Nanobody substitutions against a DUF7455 domain

The site on this DUF7455 domain-containing protein, from an Actinomycetes bacterium, posed a problem of mixed chemistry. Its helix, strand and loop segments set nonpolar side chains beside histidines, serines and aspartates, so a binder had to cover greasy surface without stranding polar groups.

Target sequence: MASTHTPESVTPAAPQLDATDRCDSCGAQAYVRVRVQSGELFFCAHHAAAVRDALQPTALEWHDESDRLRTEHGA

Starting nanobody: QVQLQESGGGLVQPGGSLRLSCAASGLESSFNVMSWYRQAPGKERELVATTFTSKDIIQYADSVKGRFTISRDNAKNTVSLQMNSLKPEDTAVYYCNLIELGYYDSDEYWGQGTQVTVSS

Modelled complex:
């Protein structure tokens, strides 16, 4: 049986980042997590964009939830 | 006004070593990302190594891992790149890059570059 589990269907896939995750540069809520061999960095959408070219090419993971700012803003 | 001054480039034999240095002056924020990039003739500029001030975070391109070591002196706002076991493919102009992370914005600065030539 190769069928997928029925998802809870109550919510979309839960965000991995929340208000307790803080930007390492400015302390605002982080929407991007960057995993590297030596650890993890967290950035707000603004500072993530500023550092993307310097970090993303060598990152082990670049997890970006900043779309939530556009879709969840005002709602 | 932020200024970056690179030094330490030169001509070296394959297997040799060089140490590059980049000193930043005029910084207004203690948060920054300093990186080394390189550009060989006819190729696009590529990231070599990166370090971030607020955490002990260091990253390398796969092509230089194990051969290059980035280090920084926060008191002098200086980053160094120790390049060992140099290969002809490492021949390039090496550029220091700094991204200064302000509370509301960010600014990016580039040095003028220093030539590294690895040749018999």
């Amino acid at each position: 049986m190769a069928s997928t589990h029925t998802p809870e269907s109550v919510t979309p896939a839960a965000p991995q980042l929340d208000a307790t995750d803080r930007c390492d540069s400015c302390g605002a809520q982080a929407y991007v997590r960057v995993r590297v061999q030596s650890g993890e960095l967290f950035f707000c959408a603004h500072h993530a964009a500023a550092v993307r070219d310097a970090l993303q090419p060598t990152a082990l993971e670049w997890h970006d939830e900043s779309d939530r700012l556009r879709t969840e803003h005002g709602a | 006004q932020v200024q970056l001054q690179e030094s330490g480039g030169g001509l070296v034999q394959p297997g040799g070593s060089l140490r590059l240095s980049c000193a930043a002056s005029g910084l207004e924020s203690s948060f920054n990302v300093m990186s080394w990039y390189r550009q060989a003739p006819g190729k696009e500029r590529e990231l070599v190594a990166t370090t971030f001030t607020s955490k002990d975070i260091i990253q390398y391109a796969d092509s230089v891992k194990g051969r290059f070591t980035i280090s920084r002196d926060n008191a002098k706002n200086t980053v160094s790149l120790q390049m060992n076991s140099l290969k002809p493919e490492d021949t390039a102009v090496y550029y220091c890059n700094l991204i200064e992370l302000g509370y509301y914005d960010s600014d990016e600065y580039w040095g003028q570059g220093t030539q590294v030539t690895v040749s018999s």

All structures and binding outcomes here came from computational prediction, and none was measured. Residues were numbered sequentially along each chain, not by an antibody scheme. Every substitution was made in the nanobody and compared with the baseline, the best design up to that point.

Variant 1. K55→R + Y104→F changed CDR2 and CDR3 of the starting design, which had no reliable docked position and thus no assignable contacts. The pair was expected to leave the complex about as strong as before and was not kept. R55 formed a salt bridge with target D24 and a hydrogen bond to the target E40 backbone, while F104 grazed target H46. These contacts brought no clear advantage.

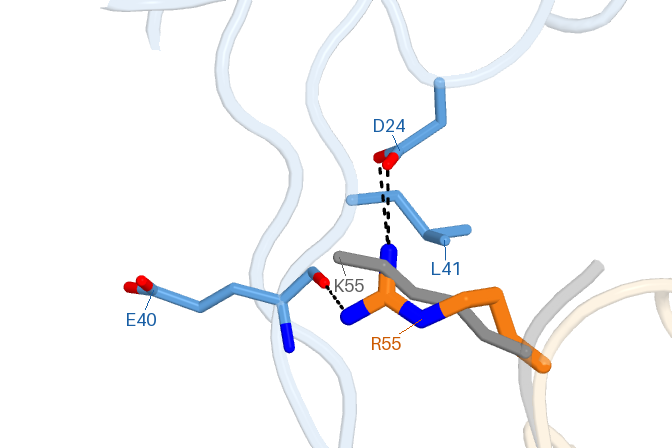
K55→R near target D24, E40 and L41, with the old side chain gray, the new one orange and target residues blue. Each close-up shows one of several predicted models, with close polar atoms joined by dashes; a bond that most other predictions lack is treated as absent in the text.

Variant 2. S54→R replaced a CDR2 serine with no known partner. It had a neutral influence on predicted binding and was set aside. The nanobody still lacked a dependable pose, so added positive charge here seemed insufficient to anchor it.

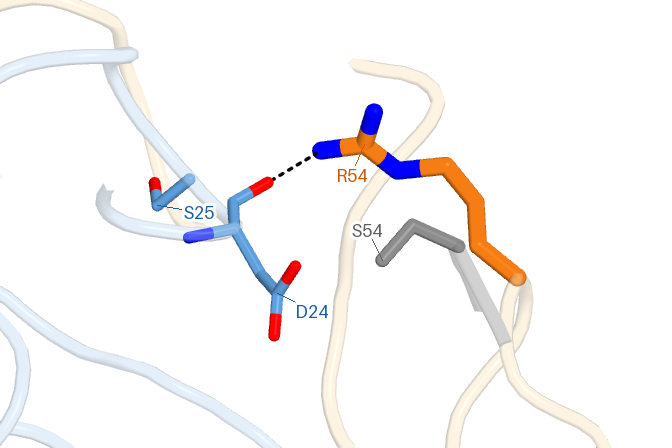
S54→R with target D24 and S25.

Variant 3. I57→Y put an aromatic ring in CDR2, where the isoleucine's contacts were likewise undefined. The model expected binding to hold, and the baseline stayed. Docking remained uncertain, leaving no contacts to interpret.

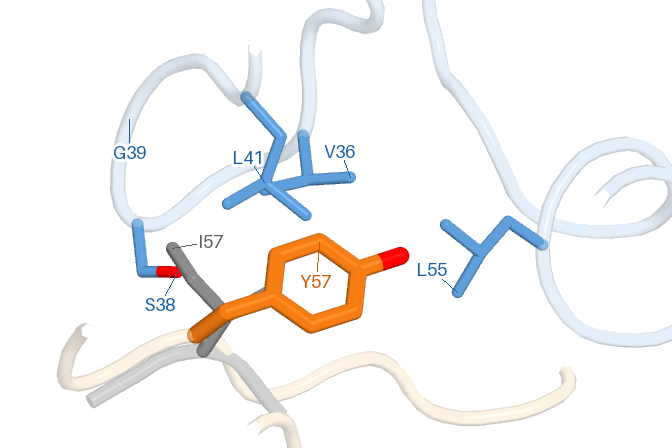
I57→Y with target V36, S38, G39, L41 and L55.

Variant 4. S54→T + D56→L altered two more CDR2 residues without established partners. The complex was predicted to be about as tight as the baseline, and neither substitution was retained. Adding nonpolar surface and removing a charge had not settled the pose.

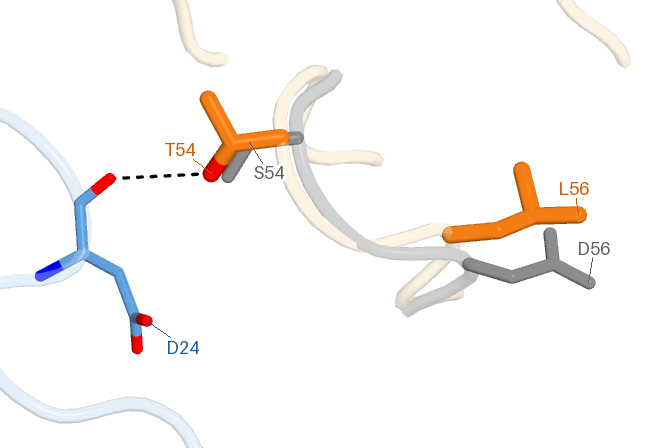
S54→T + D56→L with target D24.

Variant 5. G102→F gave a side chain to a CDR3 glycine whose placement was unresolved. It was expected to strengthen the complex and became the baseline. The nanobody now docked credibly, with the F102 backbone hydrogen-bonded to target H47. Since that bond did not involve the ring, replacing flexible glycine may have helped by restricting the loop's shape.

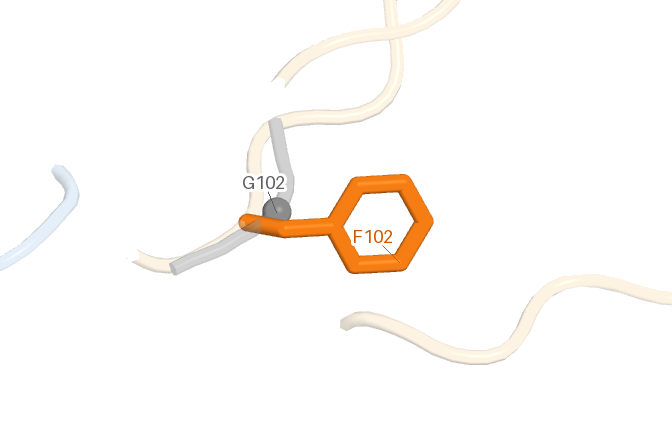
G102→F, with no target residue close enough to draw.

Variant 6. I57→V shortened a CDR2 side chain that now rested against target V36, S38 and L41. Its modelled influence on binding was neutral, so isoleucine stayed. Valine lost S38 but kept V36 and L41, suggesting that the nonpolar pair mattered more.

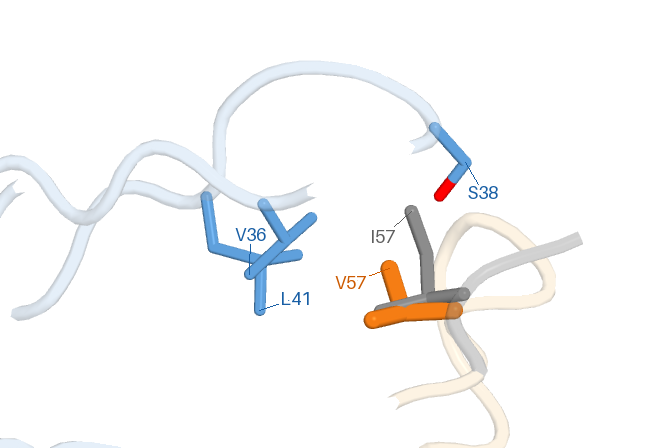
I57→V with target V36, S38 and L41.

Variant 7. L101→I moved the branch point of a CDR3 leucine nestled against target S25, H47 and V51. The model expected binding to fall sharply, and the variant was dropped. No reliable pose survived. The two isomers are similarly hydrophobic, so shape was the likely cause, through either side-chain fit or loop conformation.

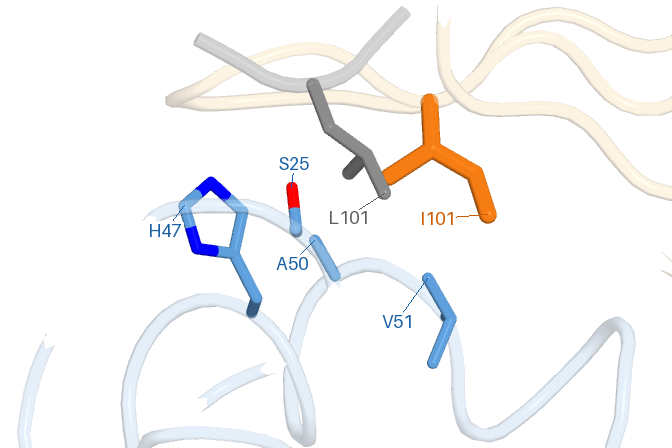
L101→I with target S25, H47, A50 and V51.

Variant 8. S35→K lengthened a CDR1 residue that only brushed target A54. The complex was predicted to be far less tight than the baseline, and serine was retained. Docking again became uncertain. A long, charged side chain probably had too little room against the target helix.

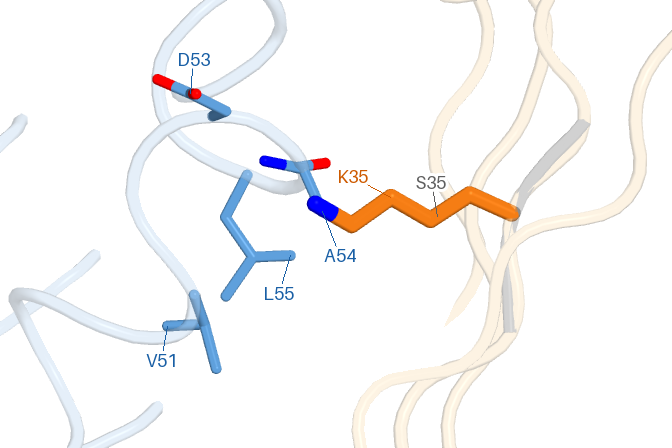
S35→K laid onto the earlier design's pose, with target V51, D53, A54 and L55.

Variant 9. S54→P replaced a CDR2 serine that had no persistent contact with the target. It was expected to strengthen the complex and was carried forward. Proline made no lasting contact either, but binder I57 gained contact with target G39, and the binder I58 backbone hydrogen-bonded to target S38. Proline restricts the backbone in a way the earlier arginine and threonine could not, and it may have positioned these neighbors.

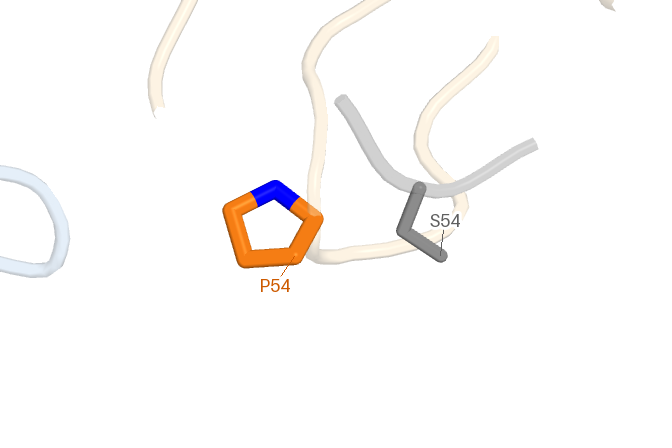
S54→P, with no target residue within drawing range.

Variant 10. F52→Y + Y104→H changed a CDR2 ring lying against target D24, L41 and F43, and a CDR3 ring skimming target H46 and H47. Together they favored binding in the prediction, and both entered the baseline. Y52 kept L41 and F43 and formed hydrogen bonds to target S25 and the D24 backbone, while H104 grazed H46. The new bonds were one possible explanation, but neither substitution could be credited separately.

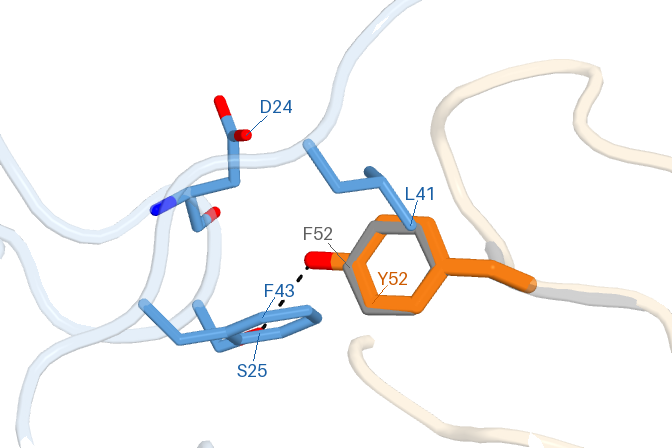
F52→Y with target D24, S25, L41 and F43.

Variant 11. F31→Y added a hydroxyl to a CDR1 ring resting on target D24 and S25. The model expected binding to hold, so phenylalanine remained. Tyrosine made the same contacts without a new hydrogen bond, suggesting that the ring did the work.

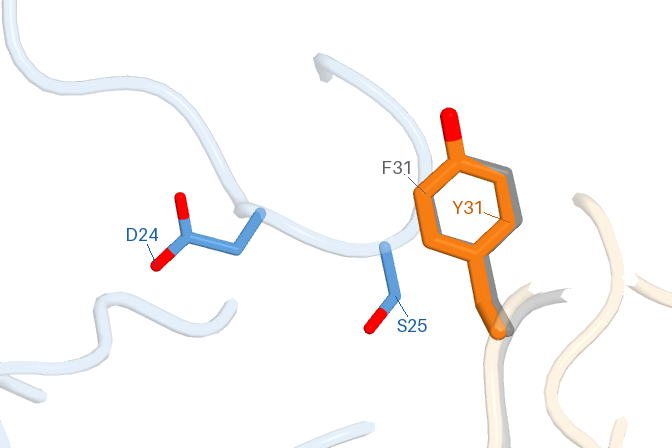
F31→Y with target D24 and S25.

Variant 12. Y52→V removed the CDR2 tyrosine that touched target L41 and F43 and hydrogen-bonded to target S25 and the D24 backbone. The complex was predicted to be tighter than the baseline, and valine was adopted. V52 touched only L41, while binder F31 gained target F43. Binder V33 lost target V51, and binder K55 lost its bond to the target E40 backbone. The smaller residue may have let F31 settle in, though the contacts alone did not explain the gain. The tyrosine's hydrogen bonds were evidently dispensable.

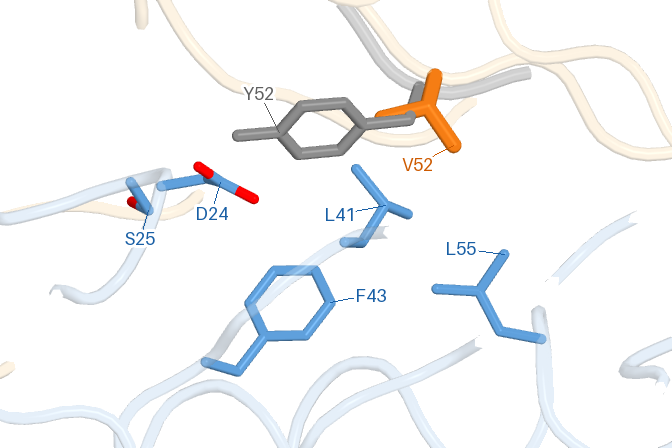
Y52→V with target D24, S25, L41, F43 and L55.

Variant 13. D105→E extended a CDR3 acid whose backbone hydrogen-bonded to target H47. It was expected to leave the complex essentially unchanged and was not kept. Glutamate preserved the bond, as was reasonable for a main-chain interaction.

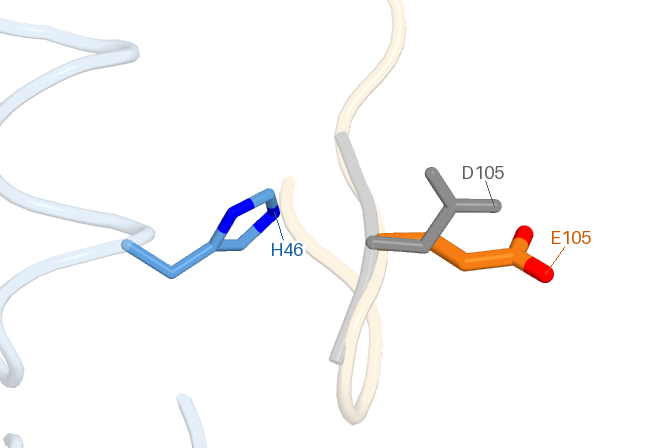
D105→E with target H46.

Variant 14. I57→W enlarged the CDR2 residue seated on target V36 and L41. It strongly disfavored binding in the model and was rejected. Tryptophan kept both partners and reached target L55, while binder Q59 gained target T58. The extra contacts did not explain the loss, but the bulky ring may have disturbed a fit that suited isoleucine or valine. The earlier tyrosine, tested without a reliable pose, said little about the space available.

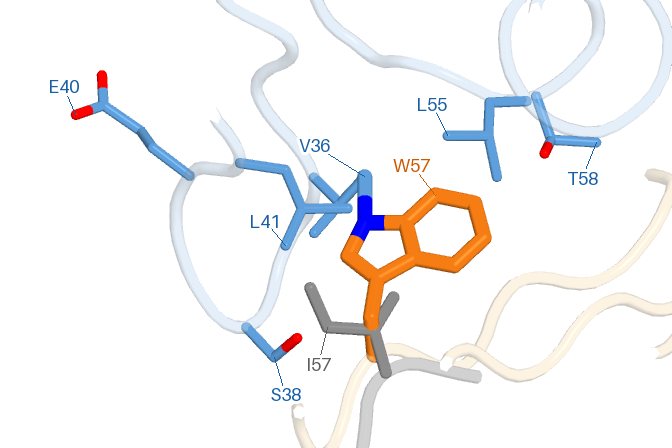
I57→W with target V36, S38, E40, L41, L55 and T58.

Variant 15. H104→F replaced a CDR3 histidine in glancing contact with target H46 and H47. The model expected binding to stay about level, and histidine remained. Phenylalanine only brushed H46, consistent with a peripheral position that accepted either ring.

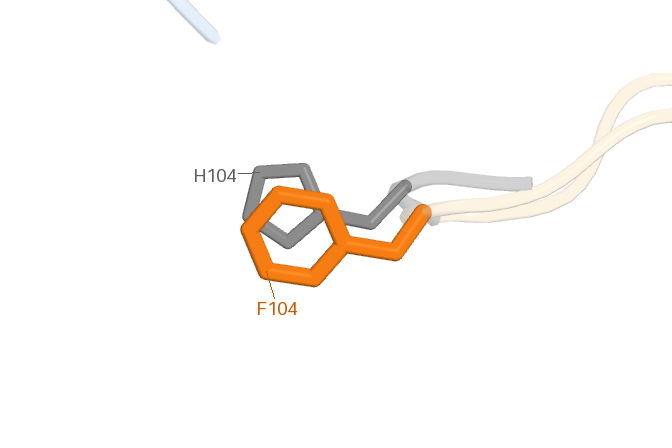
H104→F, with no target residue near enough to show.

Variant 16. K55→R was tried alone, at a CDR2 lysine that lay against target D24 and L41 and formed a salt bridge with D24. The complex was predicted to be about as tight as the baseline, so lysine stayed. Arginine reproduced these interactions, suggesting that either long, positive side chain served.

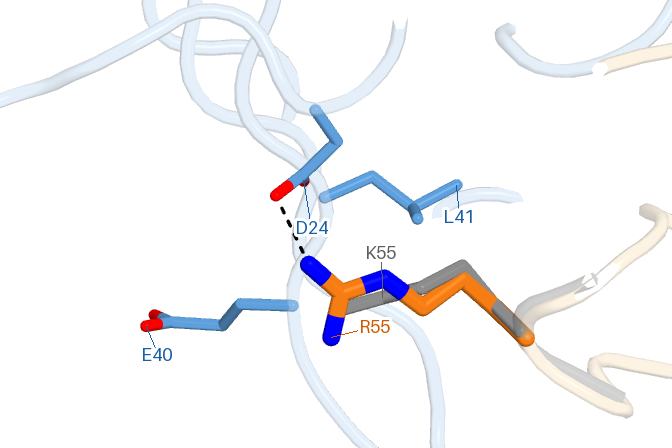
K55→R with target D24, E40 and L41.

Variant 17. L101→R introduced charge at the CDR3 leucine contacting target S25, H47 and V51. It was expected to weaken the complex greatly and was discarded. Arginine lay against target S25 and C26 and hydrogen-bonded to the S25 backbone, but gave up H47 and V51. Binder K55 regained its bond to the target E40 backbone, while binder D105 lost its bond to H47. As with isoleucine, losing leucine's particular fit probably unseated CDR3.

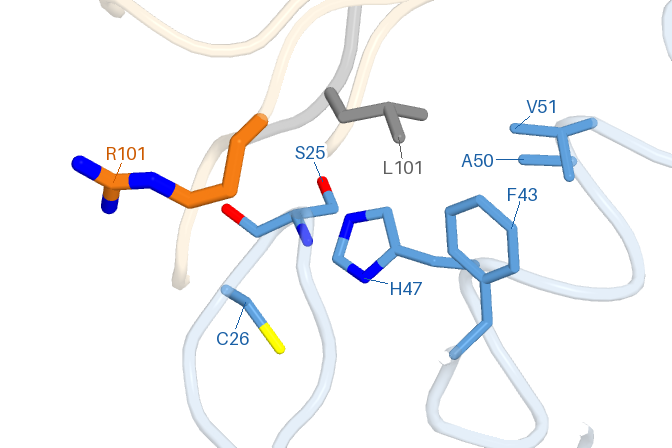
L101→R with target S25, C26, F43, H47, A50 and V51.

Variant 18. S35→Y placed a ring at the CDR1 serine that lightly touched target A54. The model expected binding to fall steeply, and the baseline stood. Tyrosine made fuller contact with A54. Because charged lysine and neutral tyrosine were both so costly, crowding was the likeliest shared cause.

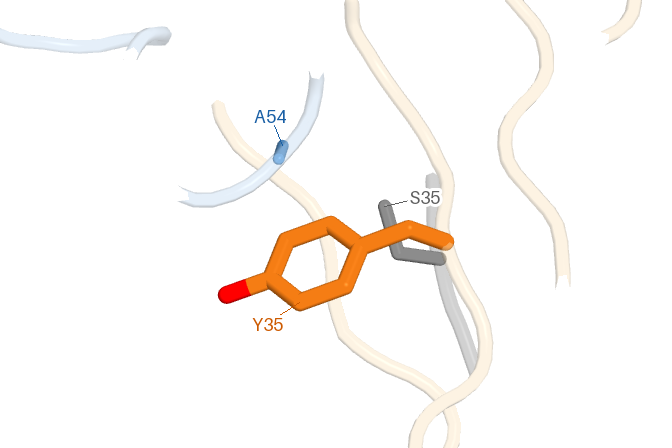
S35→Y with target A54.

The best design was variant 12, which differed from the start by F52→V + S54→P + G102→F + Y104→H. It had a confidently modelled interface and far better predicted binding than the starting nanobody.

Final nanobody: QVQLQESGGGLVQPGGSLRLSCAASGLESSFNVMSWYRQAPGKERELVATTVTPKDIIQYADSVKGRFTISRDNAKNTVSLQMNSLKPEDTAVYYCNLIELFYHDSDEYWGQGTQVTVSS

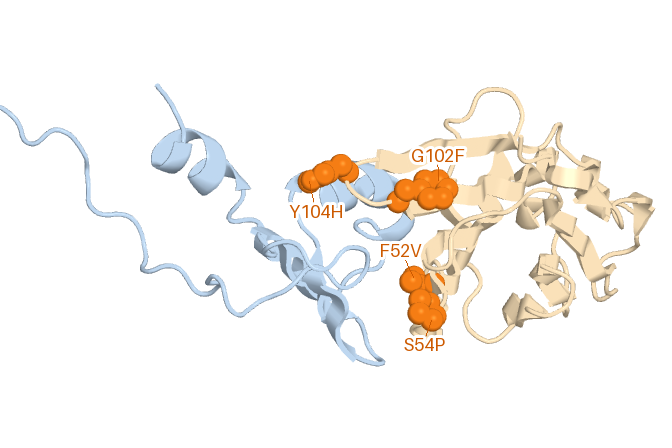
The whole final complex, with the target pale blue, the binder pale orange and side chains differing from the start as orange spheres.

Along the target's helical surface, the predictions favored leucine at binder position 101, against target S25, H47 and V51, with the backbones of binder F102 and D105 hydrogen-bonded to H47. Three binder residues that were never varied extended this face: I99 on target A50 and V51, L47 on target A54 and P57, and T50 bonded to the A54 backbone.

On the strands, the predictions favored compact aliphatic side chains at binder 52 and 57, covering target L41 and V36, with binder Q59 also on V36. An aromatic ring at binder 31 covered target D24, S25 and F43, and lysine or arginine at binder 55 paired with D24. Binder P54 and F102 were favored too, probably for shaping their loops, while 104 and 105 tolerated the similar residues tried.

The changes to avoid, according to the predictions, were large side chains at binder 35, tryptophan at 57, and replacing L101, even with its isomer. Side chains that fitted appeared to matter more than added contacts or hydrogen bonds.